The surface covered by this nanobody combined a short stretch of helix, bearing acidic and nonpolar side chains, with the loops beside it. It belonged to a glycosyltransferase family 2 protein from Bacillales, and the sequence used may represent a single domain. All structures and outcomes here were predicted by a model, so experiments might tell a different story.

Target sequence: MKVSVITAVFNGEAYIQEAIDSILGQTYTDLEYIIVNDGSTDKTREILDRIQDPRVKVIHLPENQGAARCMNLAASHATGEWIAVQDADDISLPRRLELQVEHIRKNPKLVLVGSKIDCISGDEGGN

Starting nanobody: EVQLVESGGGVVQPGGSLRLSCVASRIILSNHIMAWYRQTPGNQRDWLATILRSGRTFYADSVKGRFTVSRDNAKNTVYLQMNSLRPEDTALYYCRDLIGNYWGQGTLVTVSS

The two are predicted to dock like this:
């Protein structure tokens, strides 16, 4: 089961590298990671351009469009069965996606209602 | 090809300590995210610890406070310091590169009287 992780970032040079690493370091490895750079004016672009992981897709916008538009854009590129949100200034615990996938598989009601809806909290890892 | 080689396993009494090493070739560990796992016969590999590129570390509850993961970038090596070892820590220990999804061959740790 492929999971699409999505992040929107604006001027995140202080925190975006560690947020990315927390997703790339997940114990659940069947993921794609779509990052929208919302027209950052700091070193965010350079950090994103140095990522060398084939699971990552970066989309650079020329100017700030706002978080909602960026998240919709990231979601439109998603090919996974589930979408997980990763805030640019937060860190996911190593087993976040593994446990979330486990929960989804054990809850048939989520399958019956679910589509590409993130029915797991996207603001913290590990729970 | 990428190789991860674990060492430092052995037989130790309960309450003892061991330091495991994982030496990497053909990757620069400072650009990678490394983890330790262990496996007992008939079971899945259990995650123990992760070290991010920043040096931030995370631990499974079963080993928190007893095990410490660290990295020496000059030696291209990641370590697992294991203290206060218990018989239930007996397992085959693996390091894993989470970026490239490579595993080492494992090093055996036996904790017995």
């Amino acid at each position: 089961m492929k999971v699409s992780v999505i992040t929107a970032v604006f001027n995140g040079e202080a925190y975006i590298q560690e947020a990315i690493d927390s997703i790339l370091g997940q114990t659940y490895t069947d993921l794609e990671y779509i990052i929208v750079n919302d027209g950052s004016t700091d070193k965010t672009r350079e950090i994103l351009d140095r990522i060398q992981d084939p699971r990552v897709k970066v989309i650079h916008l020329p100017e700030n469009q706002g978080a909602a538009r960026c998240m919709n854009l990231a979601a439109s590129h998603a090919t996974g069965e589930w979408i997980a949100v990763q805030d640019a200034d937060d860190i996911s615990l190593p087993r976040r996606l593994e446990l979330q996938v486990e929960h989804i598989r054990k809850n048939p009601k989520l399958v019956l209602v679910g589509s590409k809806i993130d029915c797991i909290s996207g603001d913290e890892g590990g729970n | 090809e990428v190789q991860l080689v674990e060492s430092g396993g052995g037989v130790v009494q309960p309450g003892g300590s061991l330091r495991l090493s994982c030496v990497a070739s053909r990757i620069i560990l400072s650009n990678h995210i490394m983890a330790w796992y262990r496996q007992t016969p008939g079971n899945q590999r259990d995650w123990l610890a992760t070290i991010l590129r920043s040096g931030r570390t995370f631990y499974a509850d079963s080993v928190k406070g007893r095990f410490t993961v660290s990295r020496d970038n000059a030696k291209n090596t990641v370590y697992l310091q294991m203290n206060s070892l218990r018989p239930e820590d007996t397992a085959l220990y693996y390091c894993r590169d989470l970026i490239g999804n490579y595993w080492g061959q494992g090093t055996l740790v036996t904790v017995s009287s």

Residues are numbered sequentially along each chain, not by an antibody scheme. At the start, the binder's CDR2 lay against target E18 and D21 on the helix and I91, L93 and P94 in a loop. Binder I33 in CDR1 covered target D21, L24 and G25, CDR3 also met L24 and G25, and framework W47 rested on target T27, P94 and R95. Each mutant carried one substitution in the binder and was compared with the parent sequence, meaning the best design up to that point.

F58P replaced a CDR2 phenylalanine that lay against target I91, L93 and P94. In summary, it was a large predicted setback. The mutant could not be placed on the target with confidence. Proline removes the aromatic ring and constrains the backbone, and either change could have undone the fit against this nonpolar patch.

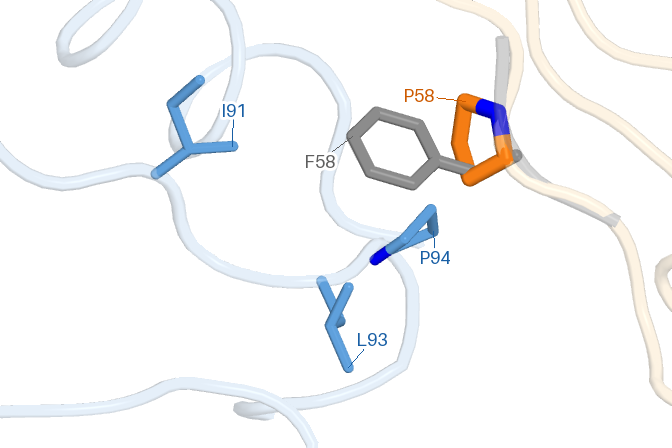
F58P overlaid on the parent's pose, with the old side chain in gray, the new one in orange and target I91, L93 and P94 in blue. Here and below, any dashes link polar atoms that lie close in one sampled model; the text goes by what most predictions agree on, which may be fewer bonds.

S54G removed a CDR2 serine that touched target E18 and formed a hydrogen bond with it. Introducing it gave no real shift in predicted binding, and the parent sequence was retained. Glycine made no consistent target contact, which suggested that the hydrogen bond contributed little overall.

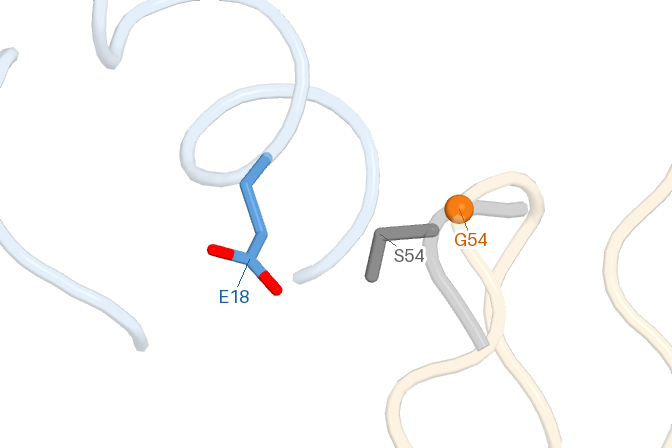
S54G beside target E18.

N101D put a negative charge on a CDR3 residue that only grazed target T29. Here the substitution raised predicted affinity, and the mutant became the parent sequence. Aspartate still just grazed T29, while binder L52 eased away from target D21. These contacts did not explain the gain.

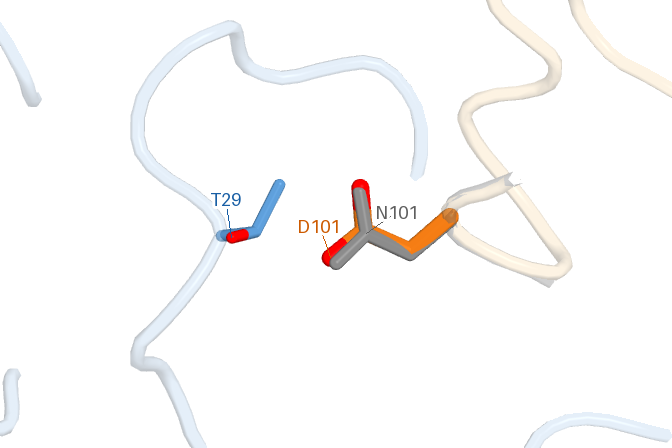
N101D beside target T29.

R96L exchanged a CDR3 arginine, in faint contact with target T27 and T29, for a nonpolar leucine. The computed verdict was a major setback. No reliable binding arrangement emerged. So light a contact could hardly account for this, and the arginine may instead have supported the shape or charge balance of the binder.

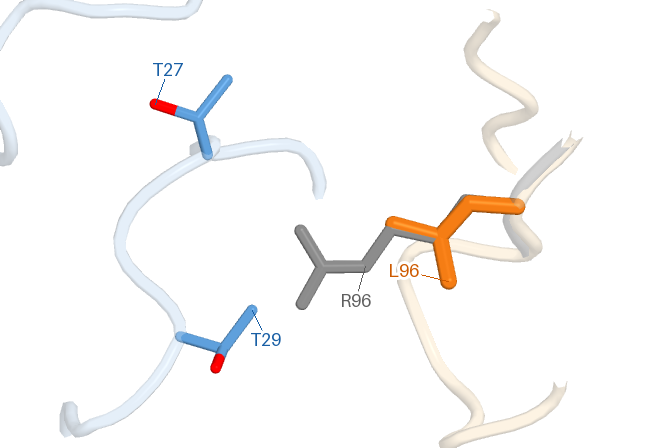
R96L overlaid on the parent's pose, near target T27 and T29.

I99F placed an aromatic ring where a CDR3 isoleucine rested on target L24. Making this change brought a steep decline in modelled binding. The binder's position became uncertain, possibly because the broad, rigid ring could not fit where isoleucine had.

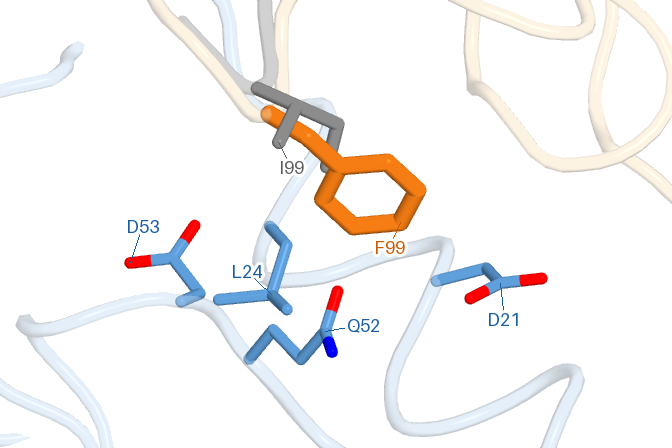
I99F with target D21, L24, Q52 and D53.

L98M swapped the CDR3 leucine lying over target G25 for methionine. Its effect was to raise predicted affinity, so it joined N101D in the parent sequence. Methionine covered the same residue. Glycine leaves the target backbone exposed, and a flexible, unbranched, nonpolar side chain may have settled onto it more closely.

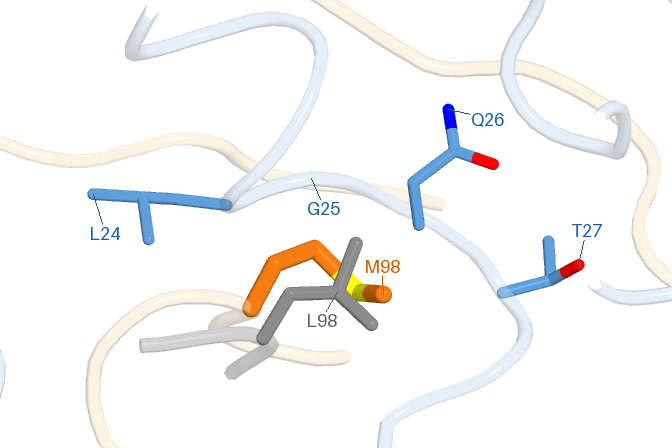
L98M with target L24, G25, Q26 and T27.

R56A shortened a CDR2 arginine that leaned on target E18 and I91 and formed a salt bridge with E18. The prediction amounted to a setback. Alanine scarcely reached E18, and losing both the charge pairing and the contact with I91 was the likely cost.

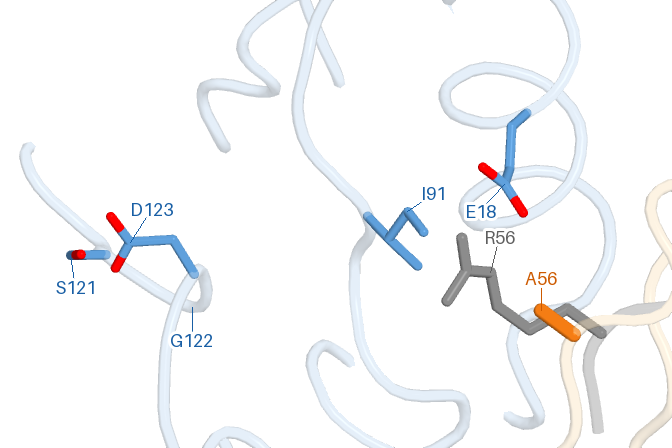
R56A with target E18, I91 and S121 to D123.

M98N made the side chain over target G25 polar. With asparagine introduced, predicted binding declined. The new residue still lay on G25 and added hydrogen bonds to the target backbone at G25 and Q26. Those bonds may not have repaid the cost of stripping water from an amide and giving up methionine's nonpolar surface.

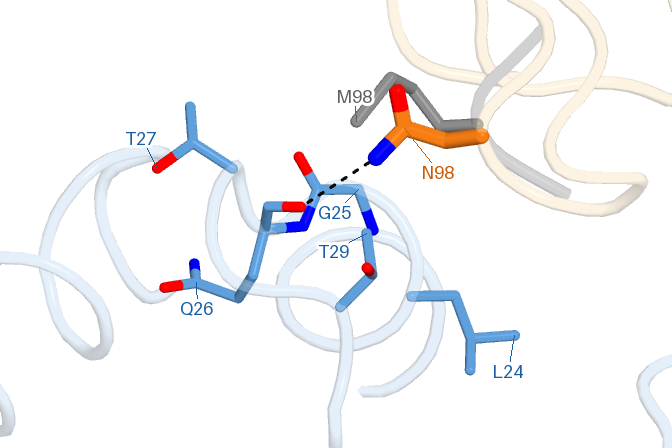
M98N with target L24 to T27 and T29.

L52H altered a CDR2 leucine that, in this parent sequence, only brushed target E18 and D21. What it did was lower predicted affinity sharply. The model found no dependable placement for the mutant. Leucine may have helped organize CDR2 through nonpolar packing that a polar side chain could not reproduce.

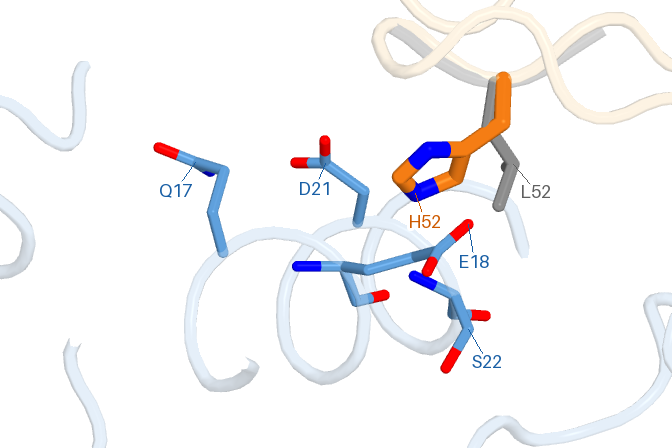
L52H overlaid on the parent's pose, near target Q17, E18, D21 and S22.

R53Y replaced the CDR2 arginine that sat against target D21 and formed a salt bridge with it. In short, it was a severe computed setback. The complex no longer had a well-defined arrangement, probably because tyrosine offered bulk without a positive charge to pair with the aspartate.

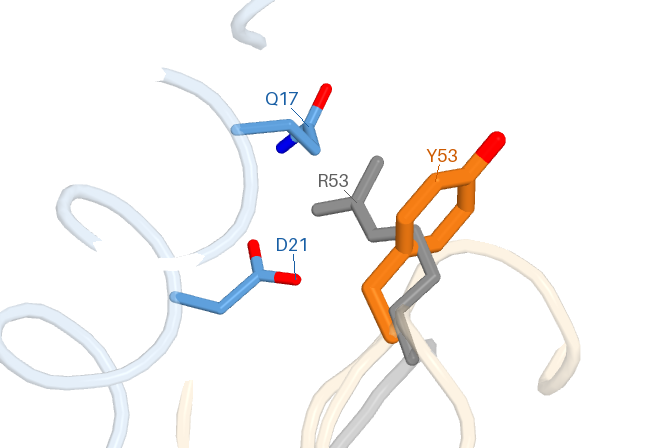
R53Y with target Q17 and D21.

T50G removed the side chain of a CDR2 threonine that lightly touched target P94. Introducing glycine produced a large drop in expected binding. The position no longer held any steady contact with the target. Threonine's role may have been mainly structural, with glycine leaving a gap or loosening the backbone.

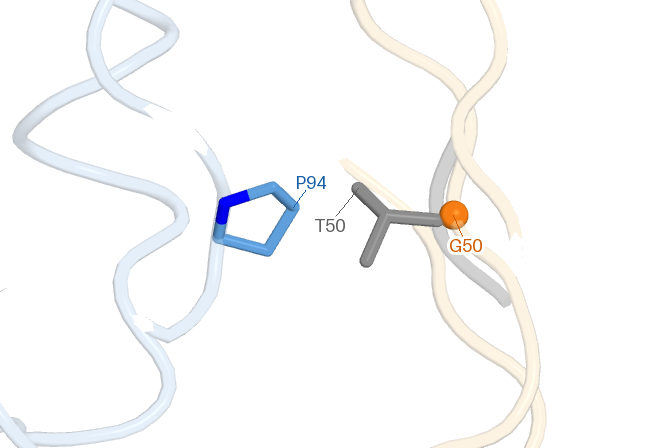
T50G beside target P94.

T50V kept the branched shape of that threonine near target P94 but traded its hydroxyl for a methyl group. This greatly lowered predicted affinity. No convincing bound structure was obtained, and since the two residues are similar in size, the hydroxyl itself probably mattered, perhaps within the binder.

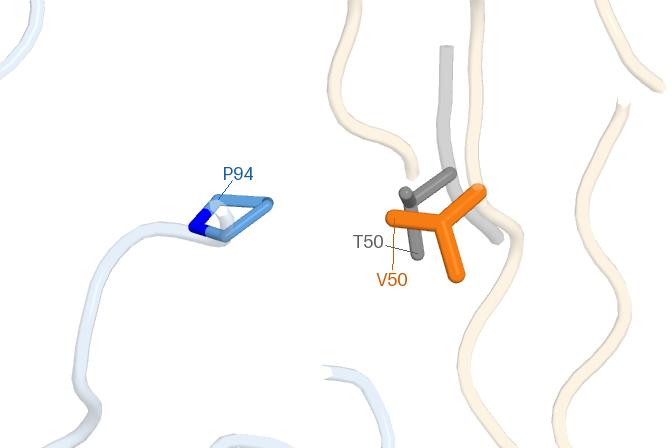
T50V beside target P94.

T50M put a longer, flexible side chain at the same spot on the edge of target P94. The modelled result was a major setback. Methionine lay against both G25 and P94 of the target, so added contact was not enough. Together, the substitutions here suggested a need for threonine's compact, polar side chain.

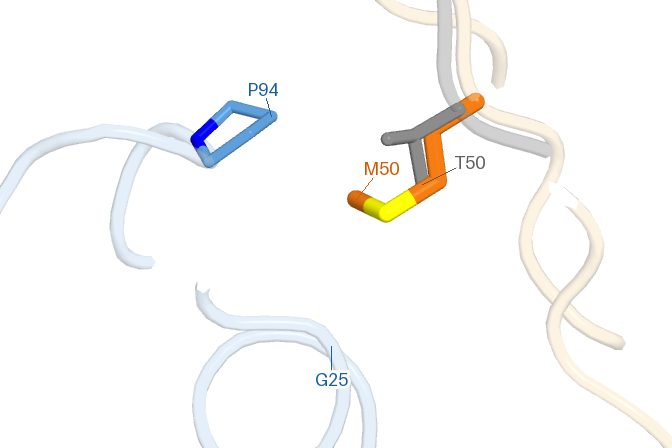
T50M with target G25 and P94.

F58Q substituted a polar amide for the ring that now rested on target L93 and P94. With it came a steep fall in predicted binding. The mutant's position on the target was unresolved. Glutamine lacks proline's backbone constraint, so loss of the aromatic surface was the simplest explanation for both results at this position.

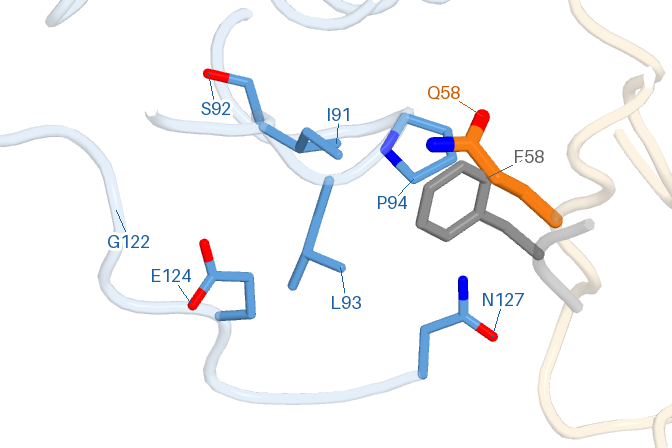
F58Q with target residues including I91, S92, L93 and P94.

R96H brought a shorter, mostly neutral histidine to the position that skimmed target T27 and T29. Here the substitution cut computed affinity heavily. Histidine kept no regular contact with the target. Like leucine, it lacked arginine's reach and dependable positive charge, although the contacts did not reveal why those might matter.

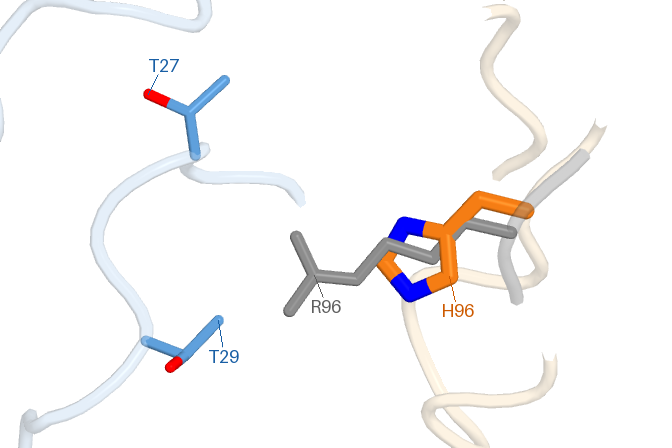
R96H with target T27 and T29.

I99K introduced a charge where isoleucine met target L24. The summary for this mutant was a large predicted setback. Its binding mode could not be established. Lysine is a poor partner for a leucine, and alongside the phenylalanine result this pointed to a site suited to a compact aliphatic residue.

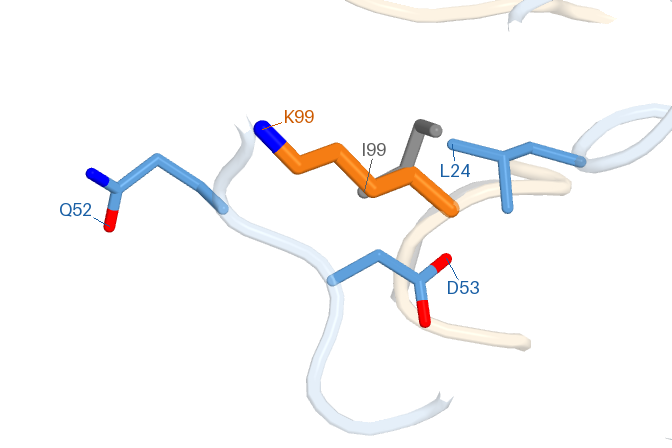
I99K overlaid on the parent's pose, near target L24, Q52 and D53.

R96T set a small polar residue in place of the arginine bordering target T27 and T29. Introducing it led to a sharp decline in modelled binding. The model did not settle on a trustworthy complex. Nonpolar, aromatic and small polar replacements had all fared similarly, implying a role for arginine beyond its visible target contacts.

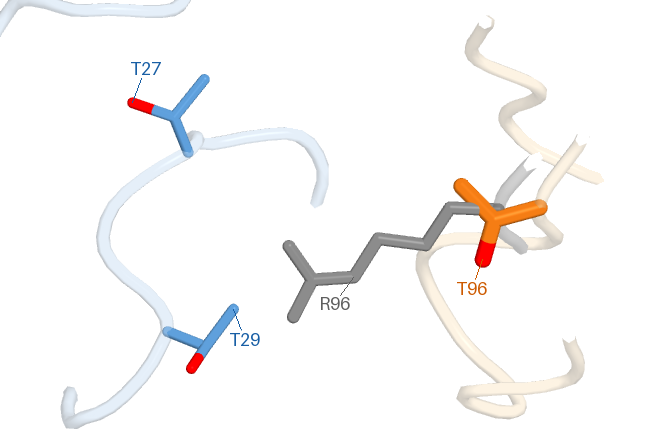
R96T with target T27 and T29.

S54D changed the serine that was hydrogen-bonded to target E18 into aspartate. Its effect was a much lower predicted affinity. The new carboxylate sat close to that of E18, and binder R56 no longer lay snugly against that glutamate. Since glycine had been tolerated here, charge repulsion was a likelier cause than the missing hydrogen bond.

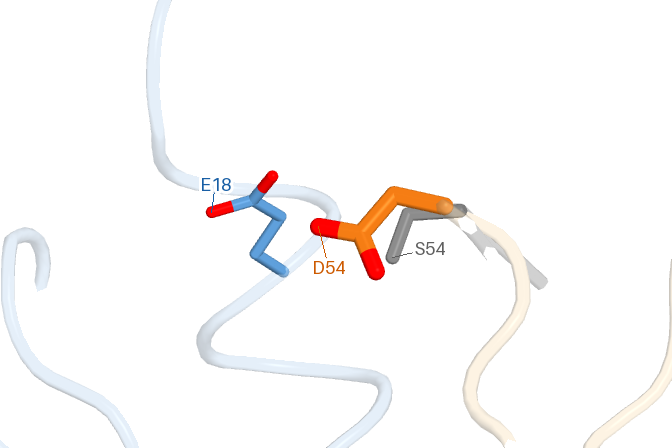
S54D beside target E18.

L52E put glutamate in place of the leucine at the fringe of target E18 and D21. The prediction came down to a severe setback. No bound orientation could be assigned reliably. Repulsion from the acidic helix may have contributed, but the histidine result suggested that losing leucine's nonpolar side chain was damaging in itself.

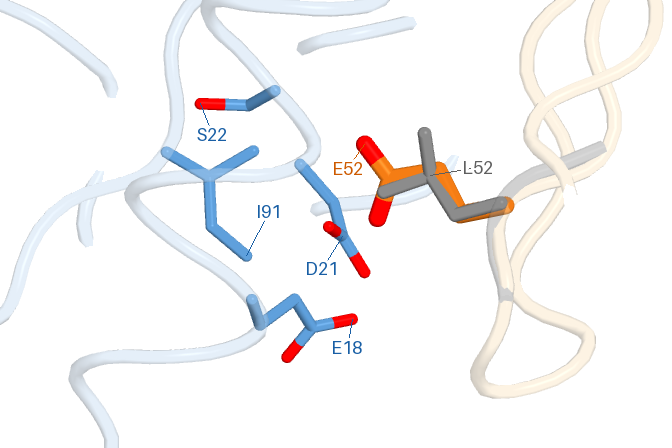
L52E overlaid on the parent's pose, near target E18, D21, S22 and I91.

The best design overall carried N101D and L98M, both in CDR3. It was predicted to bind far better than the starting nanobody, and its interface was modelled with confidence.

Final nanobody: EVQLVESGGGVVQPGGSLRLSCVASRIILSNHIMAWYRQTPGNQRDWLATILRSGRTFYADSVKGRFTVSRDNAKNTVYLQMNSLRPEDTALYYCRDMIGDYWGQGTLVTVSS

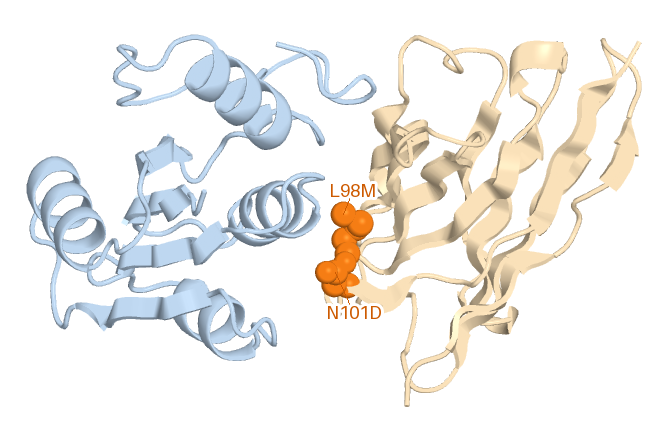
The whole final complex, with the target in pale blue, the binder in pale orange and the side chains changed by L98M and N101D as orange spheres.

Against this target, the predictions favored a binder that met the acidic helix with positive charge and covered the neighboring surface with nonpolar side chains. Binder R53 and R56 supplied the salt bridges to target D21 and E18. Aromatic F58 covered target L93 and P94, compact I99 fitted target L24, and flexible M98 suited target G25 better than leucine or asparagine did. Binder I33 and W47 completed the interface but were never varied.

At the margins of the binder's contact surface, the predictions favored aspartate at 101 and keeping T50, L52 and R96, however little these touched the target, while position 54 accepted serine or glycine. They argued against acidic residues near target E18 and D21, removal of either salt bridge, polar replacements at the nonpolar contacts, and an aromatic ring at 99. An extra contact or hydrogen bond was not, on its own, a reason to expect tighter binding.